# Side-chain swaps in a minibinder against the copper-binding lipoprotein NosL

Target, NosL from Betaproteobacteria: MRRLRLALALATVLLAAACGSGSGPEAPPPPPQAVTAESVGHYCGMTLNEHNGPKGQLFLTGRAAPVWFSSIKQVFAYTLLPEEPKTISAIYVNDMSTAGPDGAPDPAAWIDARQAVYVIEGRFIGGMGAEDAMPFSQRADAESFAQTHGGRVVSFADVPEAYVFAQ

Starting binder, 88 residues: GPAPADPDEAFAELREQIEKYYREFLSGKNQDTAYIQLLRVVRKYRDYITRAQRRQVAELLEERFRGRMPPDHLEKLKRIAMAGKGDD

This is the structural model for those sequences.
Amino acid sequence: MRRLRLALALATVLLAAACGSGSGPEAPPPPPQAVTAESVGHYCGMTLNEHNGPKGQLFLTGRAAPVWFSSIKQVFAYTLLPEEPKTISAIYVNDMSTAGPDGAPDPAAWIDARQAVYVIEGRFIGGMGAEDAMPFSQRADAESFAQTHGGRVVSFADVPEAYVFAQ
Amino acid sequence: GPAPADPDEAFAELREQIEKYYREFLSGKNQDTAYIQLLRVVRKYRDYITRAQRRQVAELLEERFRGRMPPDHLEKLKRIAMAGKGDD
Repeated sequence: MRRLRLALALATVLLAAACGSGSGPEAPPPPPQAVTAESVGHYCGMTLNEHNGPKGQLFLTGRAAPVWFSSIKQVFAYTLLPEEPKTISAIYVNDMSTAGPDGAPDPAAWIDARQAVYVIEGRFIGGMGAEDAMPFSQRADAESFAQTHGGRVVSFADVPEAYVFAQ
Repeated sequence: GPAPADPDEAFAELREQIEKYYREFLSGKNQDTAYIQLLRVVRKYRDYITRAQRRQVAELLEERFRGRMPPDHLEKLKRIAMAGKGDD
């Protein structure tokens, strides 16, 4: 009786600890959301559906709605500007590895921005009418893109601040 | 940009940059990044100009960009311009 209660109490404590850990500060990041007619670019103030280039979305900790970006340089600018919030739970970018001949990515194809590679300093004009960083899930696709359009392949961490803010 | 000792020179440079971004905006160029670029140039010069000049910068920003960027961004940009520390 006493040994069975102690074993049940231990099992209950272990189960409660596992349940408590699952509900604690380690909550998974929000999944990417689909672009809708209500998706307005944070910096451009225009709906994202009007542009063909890769988009970005960023989740602030504790917020269900993403911050939307009409270009990939804007995503980097947001992370670098001291005036923007820094409590970021997730960042997603469209995957240019899904792009067809028109250079438009699948609008539903989102990848973790921190896991992507980027073609920067190329000749390709993004959806906002200027050169942009082009994100890829596959390094081979990024290298092929750079051969065609110029630029160089870098990781998220290696995108230079001077490049992000250059005109 | 330089570290200008003369507030009037710093103010003239800041005004010229704001007018440059305004002309680009009107031409359709860089409309999506106007807030980013203006924020950076205001931050670069705001501590080298006088309080009266910072007020004039905020007025110029309102005059040029009202209705041309998200209202929350314009208000934040004006507040940041006014928050500079030079008062010579």

The site on NosL combined helical residues (Gln74, Ala77, Phe165) with loops bearing His42 to Gly45, Leu81 to Glu84, Met128 and Gln167. It offered nonpolar surface beside the acidic pair Glu83 and Glu84, and the binder faced it mainly with helices 2 and 4. All structures and binding effects described here were computed, not measured. Each candidate was made from, and compared with, the best design so far, called the template.

## Asn30 to Ser, Ile36 to Lys, Arg40 to Lys, His73 to Gln

The predicted effect of these four swaps was strongly unfavorable. No reliable binding arrangement emerged. In the template, Ile36 lay against the target's Tyr43, Ala77, Leu81 and Phe165, and Arg40 against the last two. Putting a charged lysine into that nonpolar patch was a plausible cause, though the polar swaps at 30 and 73 could also have contributed.

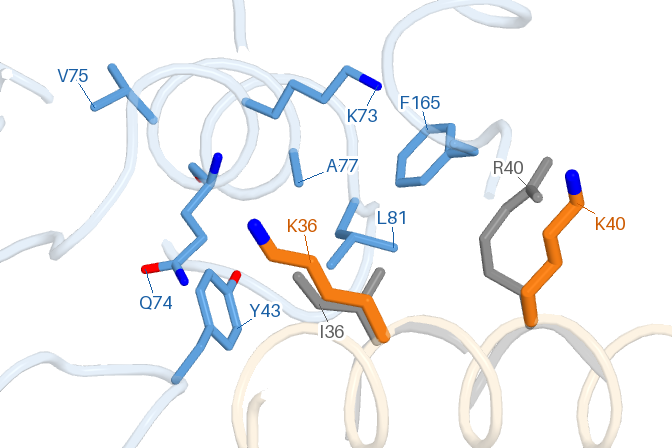
Ile36 to Lys and Arg40 to Lys laid onto the template's pose, old side chains gray and new ones orange, with target Tyr43, Ala77, Leu81 and Phe165 in blue. In every panel, a dashed line is a polar contact in that particular model; a bond that most other predictions lack is treated as absent in the text.

## Asp32 to Phe

Following Asp32 to Phe, the complex showed impaired predicted binding. The ring kept aspartate's contacts with the target's Cys44 and Met128 but could not replace its hydrogen bond to Gln74. Binder Gln37 also left target Gln167. Position 32 apparently needed a polar group as well as contact surface.

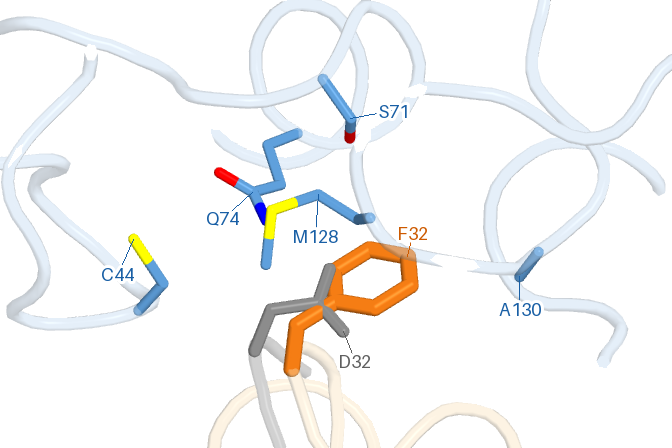
Asp32 to Phe with target Cys44, Gln74 and Met128.

## Ala10 to Ser, Tyr35 to Phe, Gln37 to Asn, His73 to Gln

When these swaps were modeled, the complex was destabilized. Position 10 stayed out of the interface, Phe35 still met target Tyr43, and Gln73 gave up that tyrosine while hydrogen bonding to target His42. The shorter Asn37 bonded to target Gln167 in place of the Phe165 backbone. Losing that backbone bond may have outweighed the gains, but no swap was isolated.

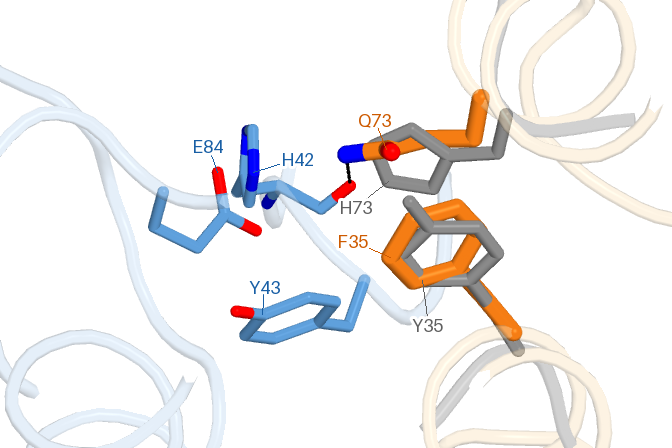
His73 to Gln and Tyr35 to Phe with target His42 and Tyr43.

## Ile80 to Ser

The Ile80 to Ser variant was judged inconsequential for predicted binding. Isoleucine had rested against target Glu83, which serine only grazed. Binder Lys76 lost its hydrogen bond to the Glu83 backbone, and Gln37 its contact with target Gln167. These contacts seemed dispensable here, and the template was retained.

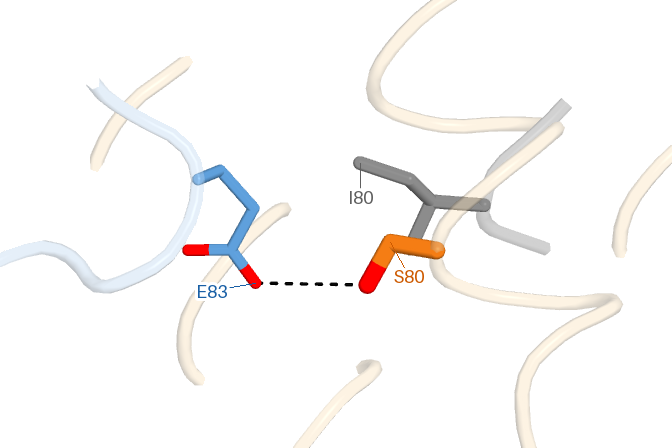
Ile80 to Ser with target Glu83.

## Ile36 to Met, Arg40 to Ala

In this binder, Ile36 to Met with Arg40 to Ala sharply reduced predicted binding. The model could not place the binder with confidence. Methionine is nonpolar but more flexible than isoleucine, and alanine lacks arginine's long stem. Together they probably left the target's Leu81 and Phe165 poorly covered.

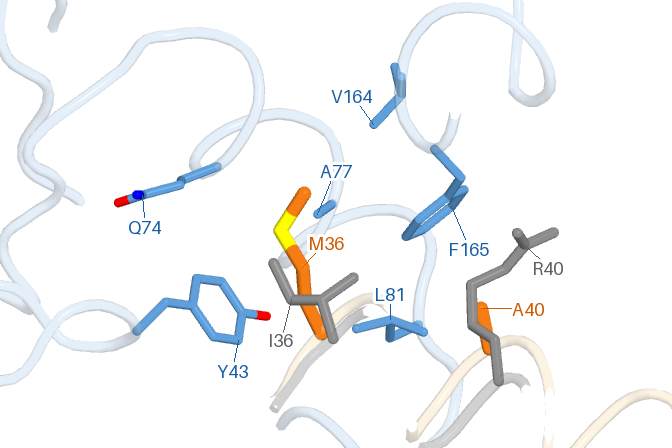
Ile36 to Met and Arg40 to Ala with target Tyr43, Ala77, Leu81 and Phe165.

## Arg43 to His

Where Arg43 to His was made, predicted affinity climbed. Histidine kept the contact with target Pro82 and lay against Glu83, hydrogen bonding to it where arginine had formed a salt bridge. Binder Arg46 took over that salt bridge, and Asp32 and Leu39 gained contact with target Tyr43, although Ile36 left Leu81 and Leu39 left Glu83. The benefit may have come from this wider adjustment. The candidate became the template.

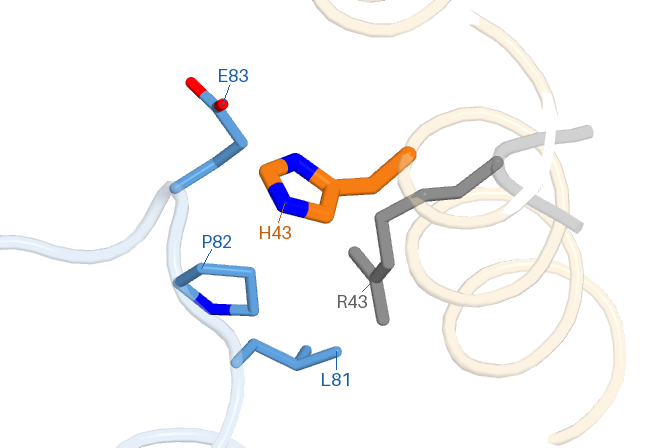
Arg43 to His with target Leu81, Pro82 and Glu83.

## Gln37 to Tyr

The computed effect of Gln37 to Tyr was strongly unfavorable. Glutamine's amide had hydrogen bonded to the backbone of target Phe165, whereas tyrosine merely brushed Phe165 and Gln167. Binder Asp32 and Leu39 also lost target Tyr43. As the earlier asparagine had hinted, this position seemed to need an amide with the right reach.

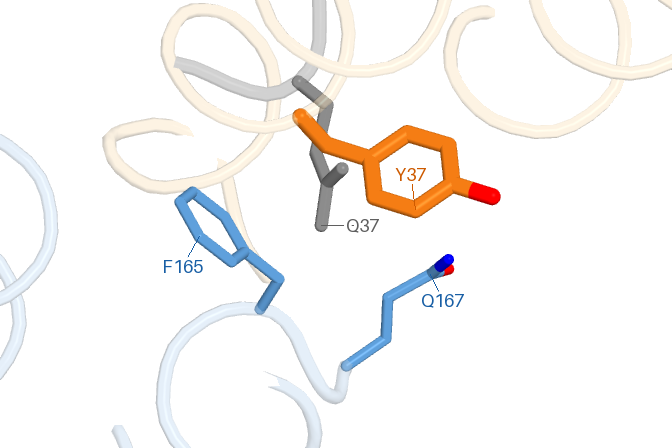
Gln37 to Tyr with target Phe165 and Gln167.

## Tyr35 to Phe, Lys76 to Phe

Following these two swaps, the complex showed severely impaired predicted binding. Phe35 still touched target Tyr43, but Phe76 traded lysine's salt bridge with target Glu84 for contacts with Leu81, Glu83 and Glu84. The binder shifted, separating Asp32 from target Tyr43, Cys44 and Gln74 and bringing Arg40 near the like charge of target Lys73. A ring beside two carboxylates was the likelier culprit, though neither swap was tested alone.

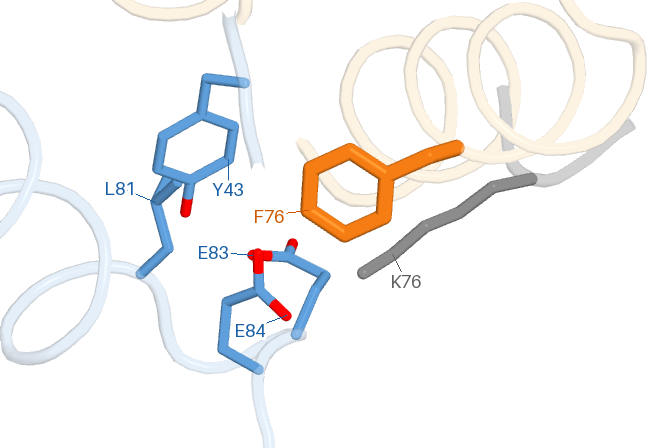
Lys76 to Phe with target Leu81, Glu83 and Glu84.

## Tyr35 to Leu, Gln37 to Lys, Arg40 to Lys, Ile80 to Gln

When this set was modeled, the complex was greatly destabilized. It had no dependable geometry. The swaps removed the ring that met target Tyr43, the amide bonded to the Phe165 backbone and the arginine covering Leu81 and Phe165. Since position 80 had tolerated serine, the helix 2 swaps were the stronger suspects.

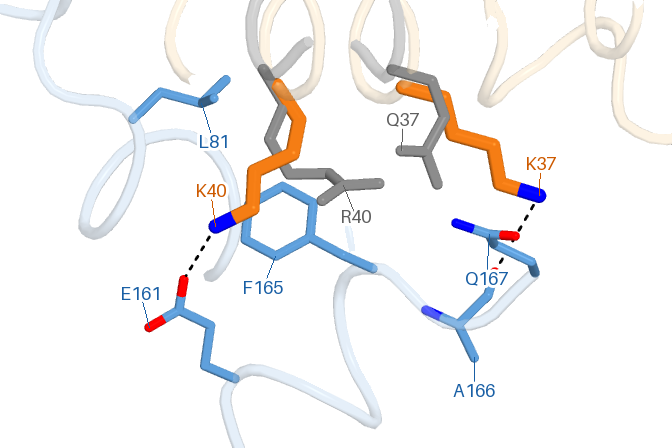
Arg40 to Lys and Gln37 to Lys with target Leu81, Phe165 and Gln167.

## Asp32 to Thr, Ile36 to Trp, Arg40 to Trp, Lys76 to Glu

The variant bearing these swaps was predicted to be highly detrimental. No credible bound structure was found. Two tryptophans may have overfilled the space around target Ala77, Leu81 and Phe165. Thr32 also removed the carboxylate that bonded to target Gln74, and Glu76 put a negative charge where lysine had paired with target Glu84.

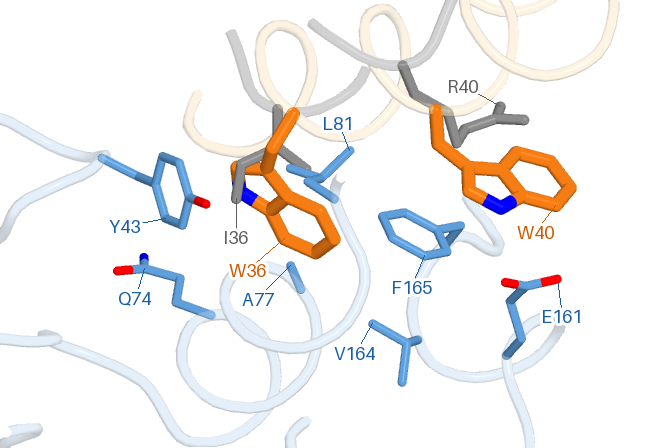
Ile36 to Trp and Arg40 to Trp with target Tyr43, Ala77, Leu81 and Phe165.

## Leu39 to Val, Arg46 to Phe

In this binder, Leu39 to Val with Arg46 to Phe greatly reduced predicted binding. The shorter valine lost target Tyr43 and scarcely reached Leu81, while Phe46 made no lasting contact in place of the salt bridge to target Glu83. Binder Asp32 also left Tyr43. A new hydrogen bond from binder Asn30 to target Gln167 evidently did not compensate.

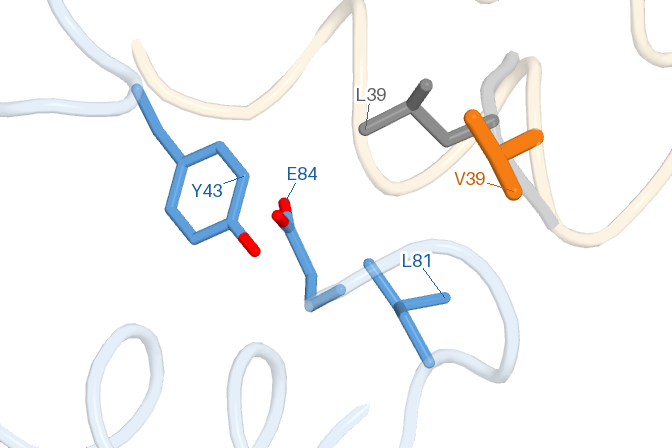
Leu39 to Val with target Tyr43 and Leu81.

## Lys29 to Gly, Leu39 to Arg, His43 to Arg, His73 to Gln

Where these swaps were made, predicted affinity fell steeply. The binder's placement became uncertain. Lys29 had made no steady contact, and arginine at 43 had been accommodated in the starting design. Suspicion therefore fell on Arg39, a long charged residue where leucine had met target Tyr43, and on losing the His73 ring beside that same tyrosine.

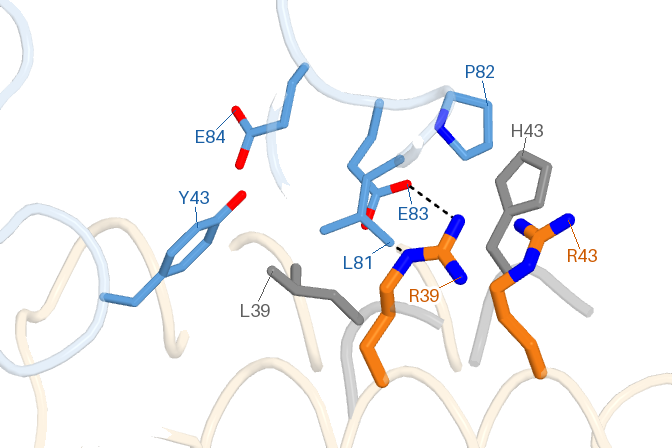
Leu39 to Arg and His43 to Arg with target Tyr43, Leu81, Pro82 and Glu83.

## Tyr35 to Glu, Arg40 to Ile, His43 to Asn, Lys76 to Asp

The modeled effect of this combination was strongly unfavorable. No trustworthy complex was obtained. Glu35 and Asp76 added negative charge near the target's acidic loop, probably causing repulsion. Ile40 and Asn43 also replaced larger side chains that had covered the target's Leu81, Pro82 and Phe165.

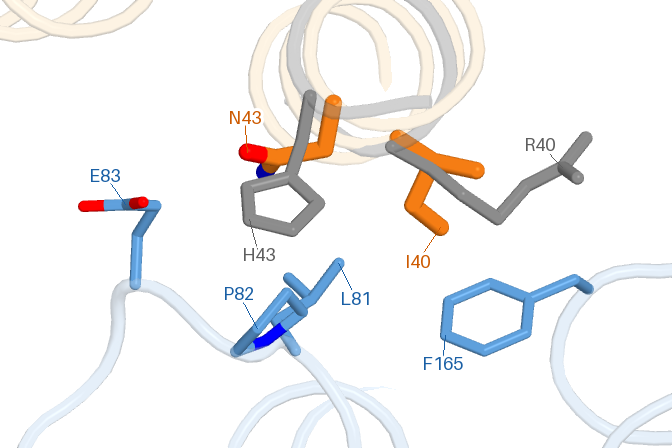
Arg40 to Ile and His43 to Asn laid onto the template's pose, with target Leu81, Pro82, Glu83 and Phe165.

## Thr33 to Asn, Pro70 to Met

Following these two swaps, the complex showed improved predicted binding. Asn33, like threonine, only skimmed target Gln167. Met70 reached from a binder loop to target Gly45, with which the template's proline had no steady contact. Glycine leaves backbone exposed for a flexible nonpolar side chain to cover, making methionine the likelier contributor, though it was not isolated. Binder Lys76 also regained its bond to the target Glu83 backbone, while Leu39 left Tyr43. Both swaps entered the template.

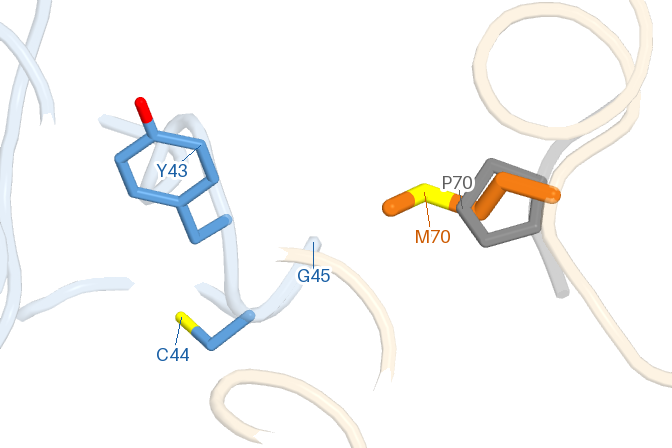
Pro70 to Met with target Tyr43, Cys44 and Gly45.

## Leu39 to Ile

When Leu39 to Ile was modeled, the complex was destabilized. Isoleucine kept the contact with target Leu81 and added Glu83, but binder Lys76 lost its contact and backbone hydrogen bond with Glu83. That bond had been lost before without penalty, so the contacts did not fully explain the decline.

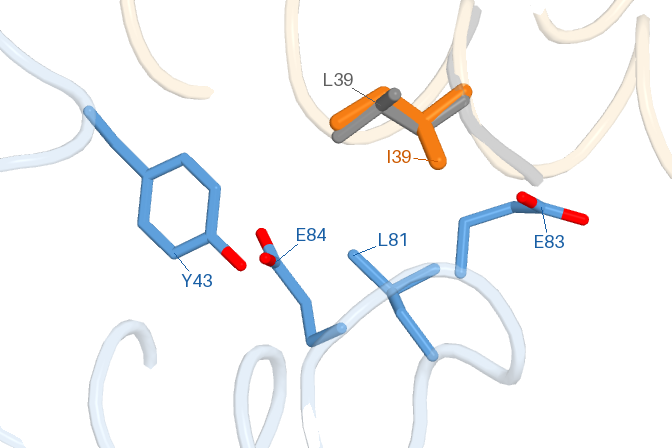
Leu39 to Ile with target Leu81, Glu83 and Glu84.

## Gln37 to Asp, Leu39 to Ala, Arg40 to Lys, Lys76 to Glu

This variant was computed to be highly detrimental. No well-defined complex formed. Asp37 lacked the amide that bonded to target Phe165, Ala39 offered little surface to Leu81, and Glu76 reversed the charge facing Glu83 and Glu84. Any of these, or the loss of Arg40, could have contributed.

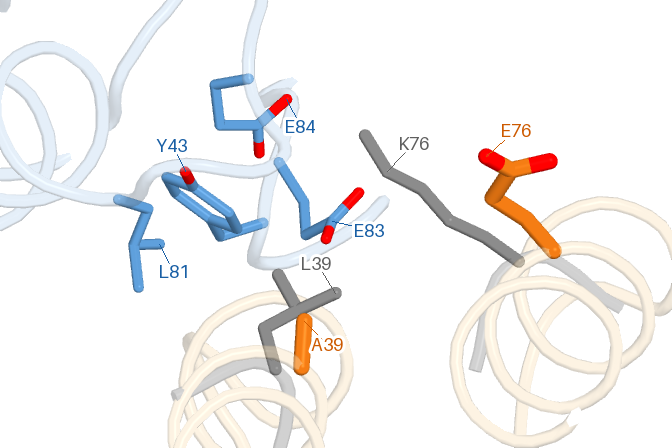
Lys76 to Glu and Leu39 to Ala laid onto the template's pose, with target Leu81, Glu83 and Glu84.

## Asp6 to Ser, Glu24 to Thr, Leu39 to Ile, His43 to Arg

In this binder, these four swaps boosted predicted binding. Ile39 again touched target Leu81 and Glu83, this time without Lys76 losing its hold. Arg43 lay against Pro82 and Glu83 and formed a salt bridge to Glu83, while binder Arg46 lost its own. Positions 6 and 24 made no steady contact, but removing their negative charges may have eased the approach to the acidic loop.

Ile39 alone had been unfavorable, and histidine had earlier outperformed Arg43, so the value of these residues seemed to depend on their surroundings. All four swaps were carried forward.

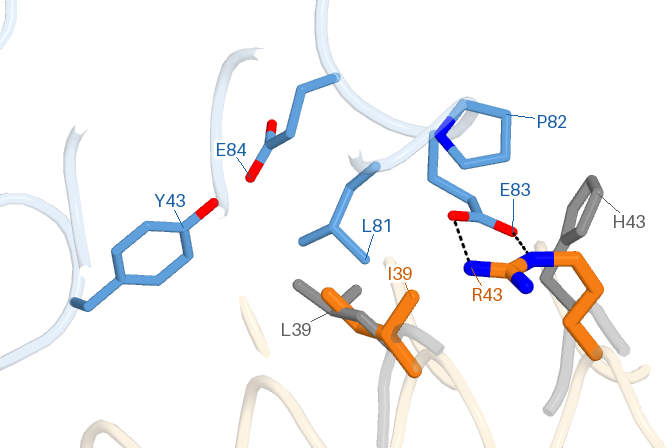
His43 to Arg and Leu39 to Ile with target Leu81, Pro82 and Glu83.

## Asp32 to Glu, Asn33 to Asp, Arg40 to Lys, Ile80 to Leu

Where these swaps were made, predicted affinity dropped sharply. Glu32 kept the contacts with target Tyr43, Cys44 and Met128 but lost the hydrogen bond to Gln74, and Lys40 kept target Phe165 but lost Leu81. Asp33 and Leu80 made much the same contacts as their predecessors. Conserving charge at 32 and 40 apparently could not substitute for length and shape, though the added charge at 33 may also have mattered.

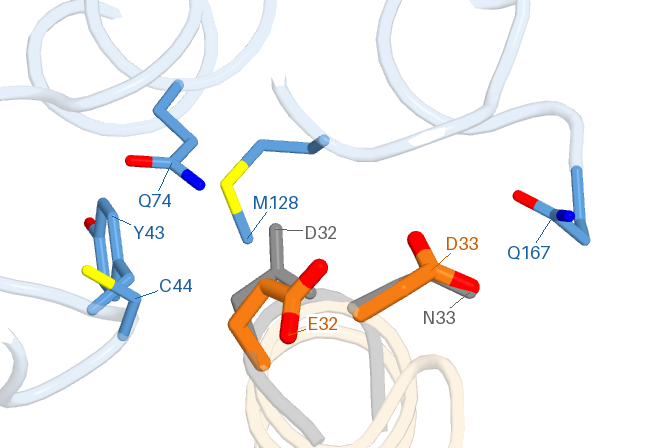
Asp32 to Glu and Asn33 to Asp with target Tyr43, Cys44, Gln74, Met128 and Gln167.

## The resulting design and the preferences of NosL

Best design overall: GPAPASPDEAFAELREQIEKYYRTFLSGKNQDNAYIQLIRVVRKYRDYITRAQRRQVAELLEERFRGRMMPDHLEKLKRIAMAGKGDD

This design carried Asp6 to Ser, Glu24 to Thr, Thr33 to Asn, Leu39 to Ile and Pro70 to Met, with position 43 returned to arginine. It was predicted to bind far better than the start, through a confidently modeled interface.

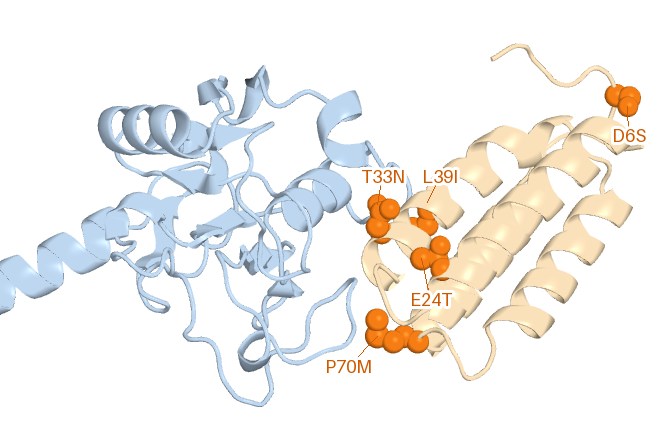
The final complex, target pale blue and binder pale orange, with side chains that differ from the start as orange spheres.

The predictions favored a helix 2 that fitted the target's nonpolar patch closely: Tyr35 against Tyr43, Ile36 against Tyr43, Ala77 and Phe165, leucine or isoleucine at 39 against Leu81, and Arg40 across Leu81 and Phe165. Support for positions 35, 36 and 40 came only from combined swaps. Single swaps supported two polar anchors, the short carboxylate of Asp32 for target Gln74 and the amide of Gln37 for the Phe165 backbone.

At the target's acidic loop, the predictions favored arginine or histidine at binder position 43, depending on context, and lysine at 76, while position 80 tolerated serine. The best design also set His73 against the target's His42 and Tyr43, and Met70 over its Gly45. The changes to avoid, by these predictions, were aromatic rings in place of the polar anchors, charged or poorly sized replacements at 36 and 39, loss of Arg40, and acidic side chains facing the target's Glu83 and Glu84.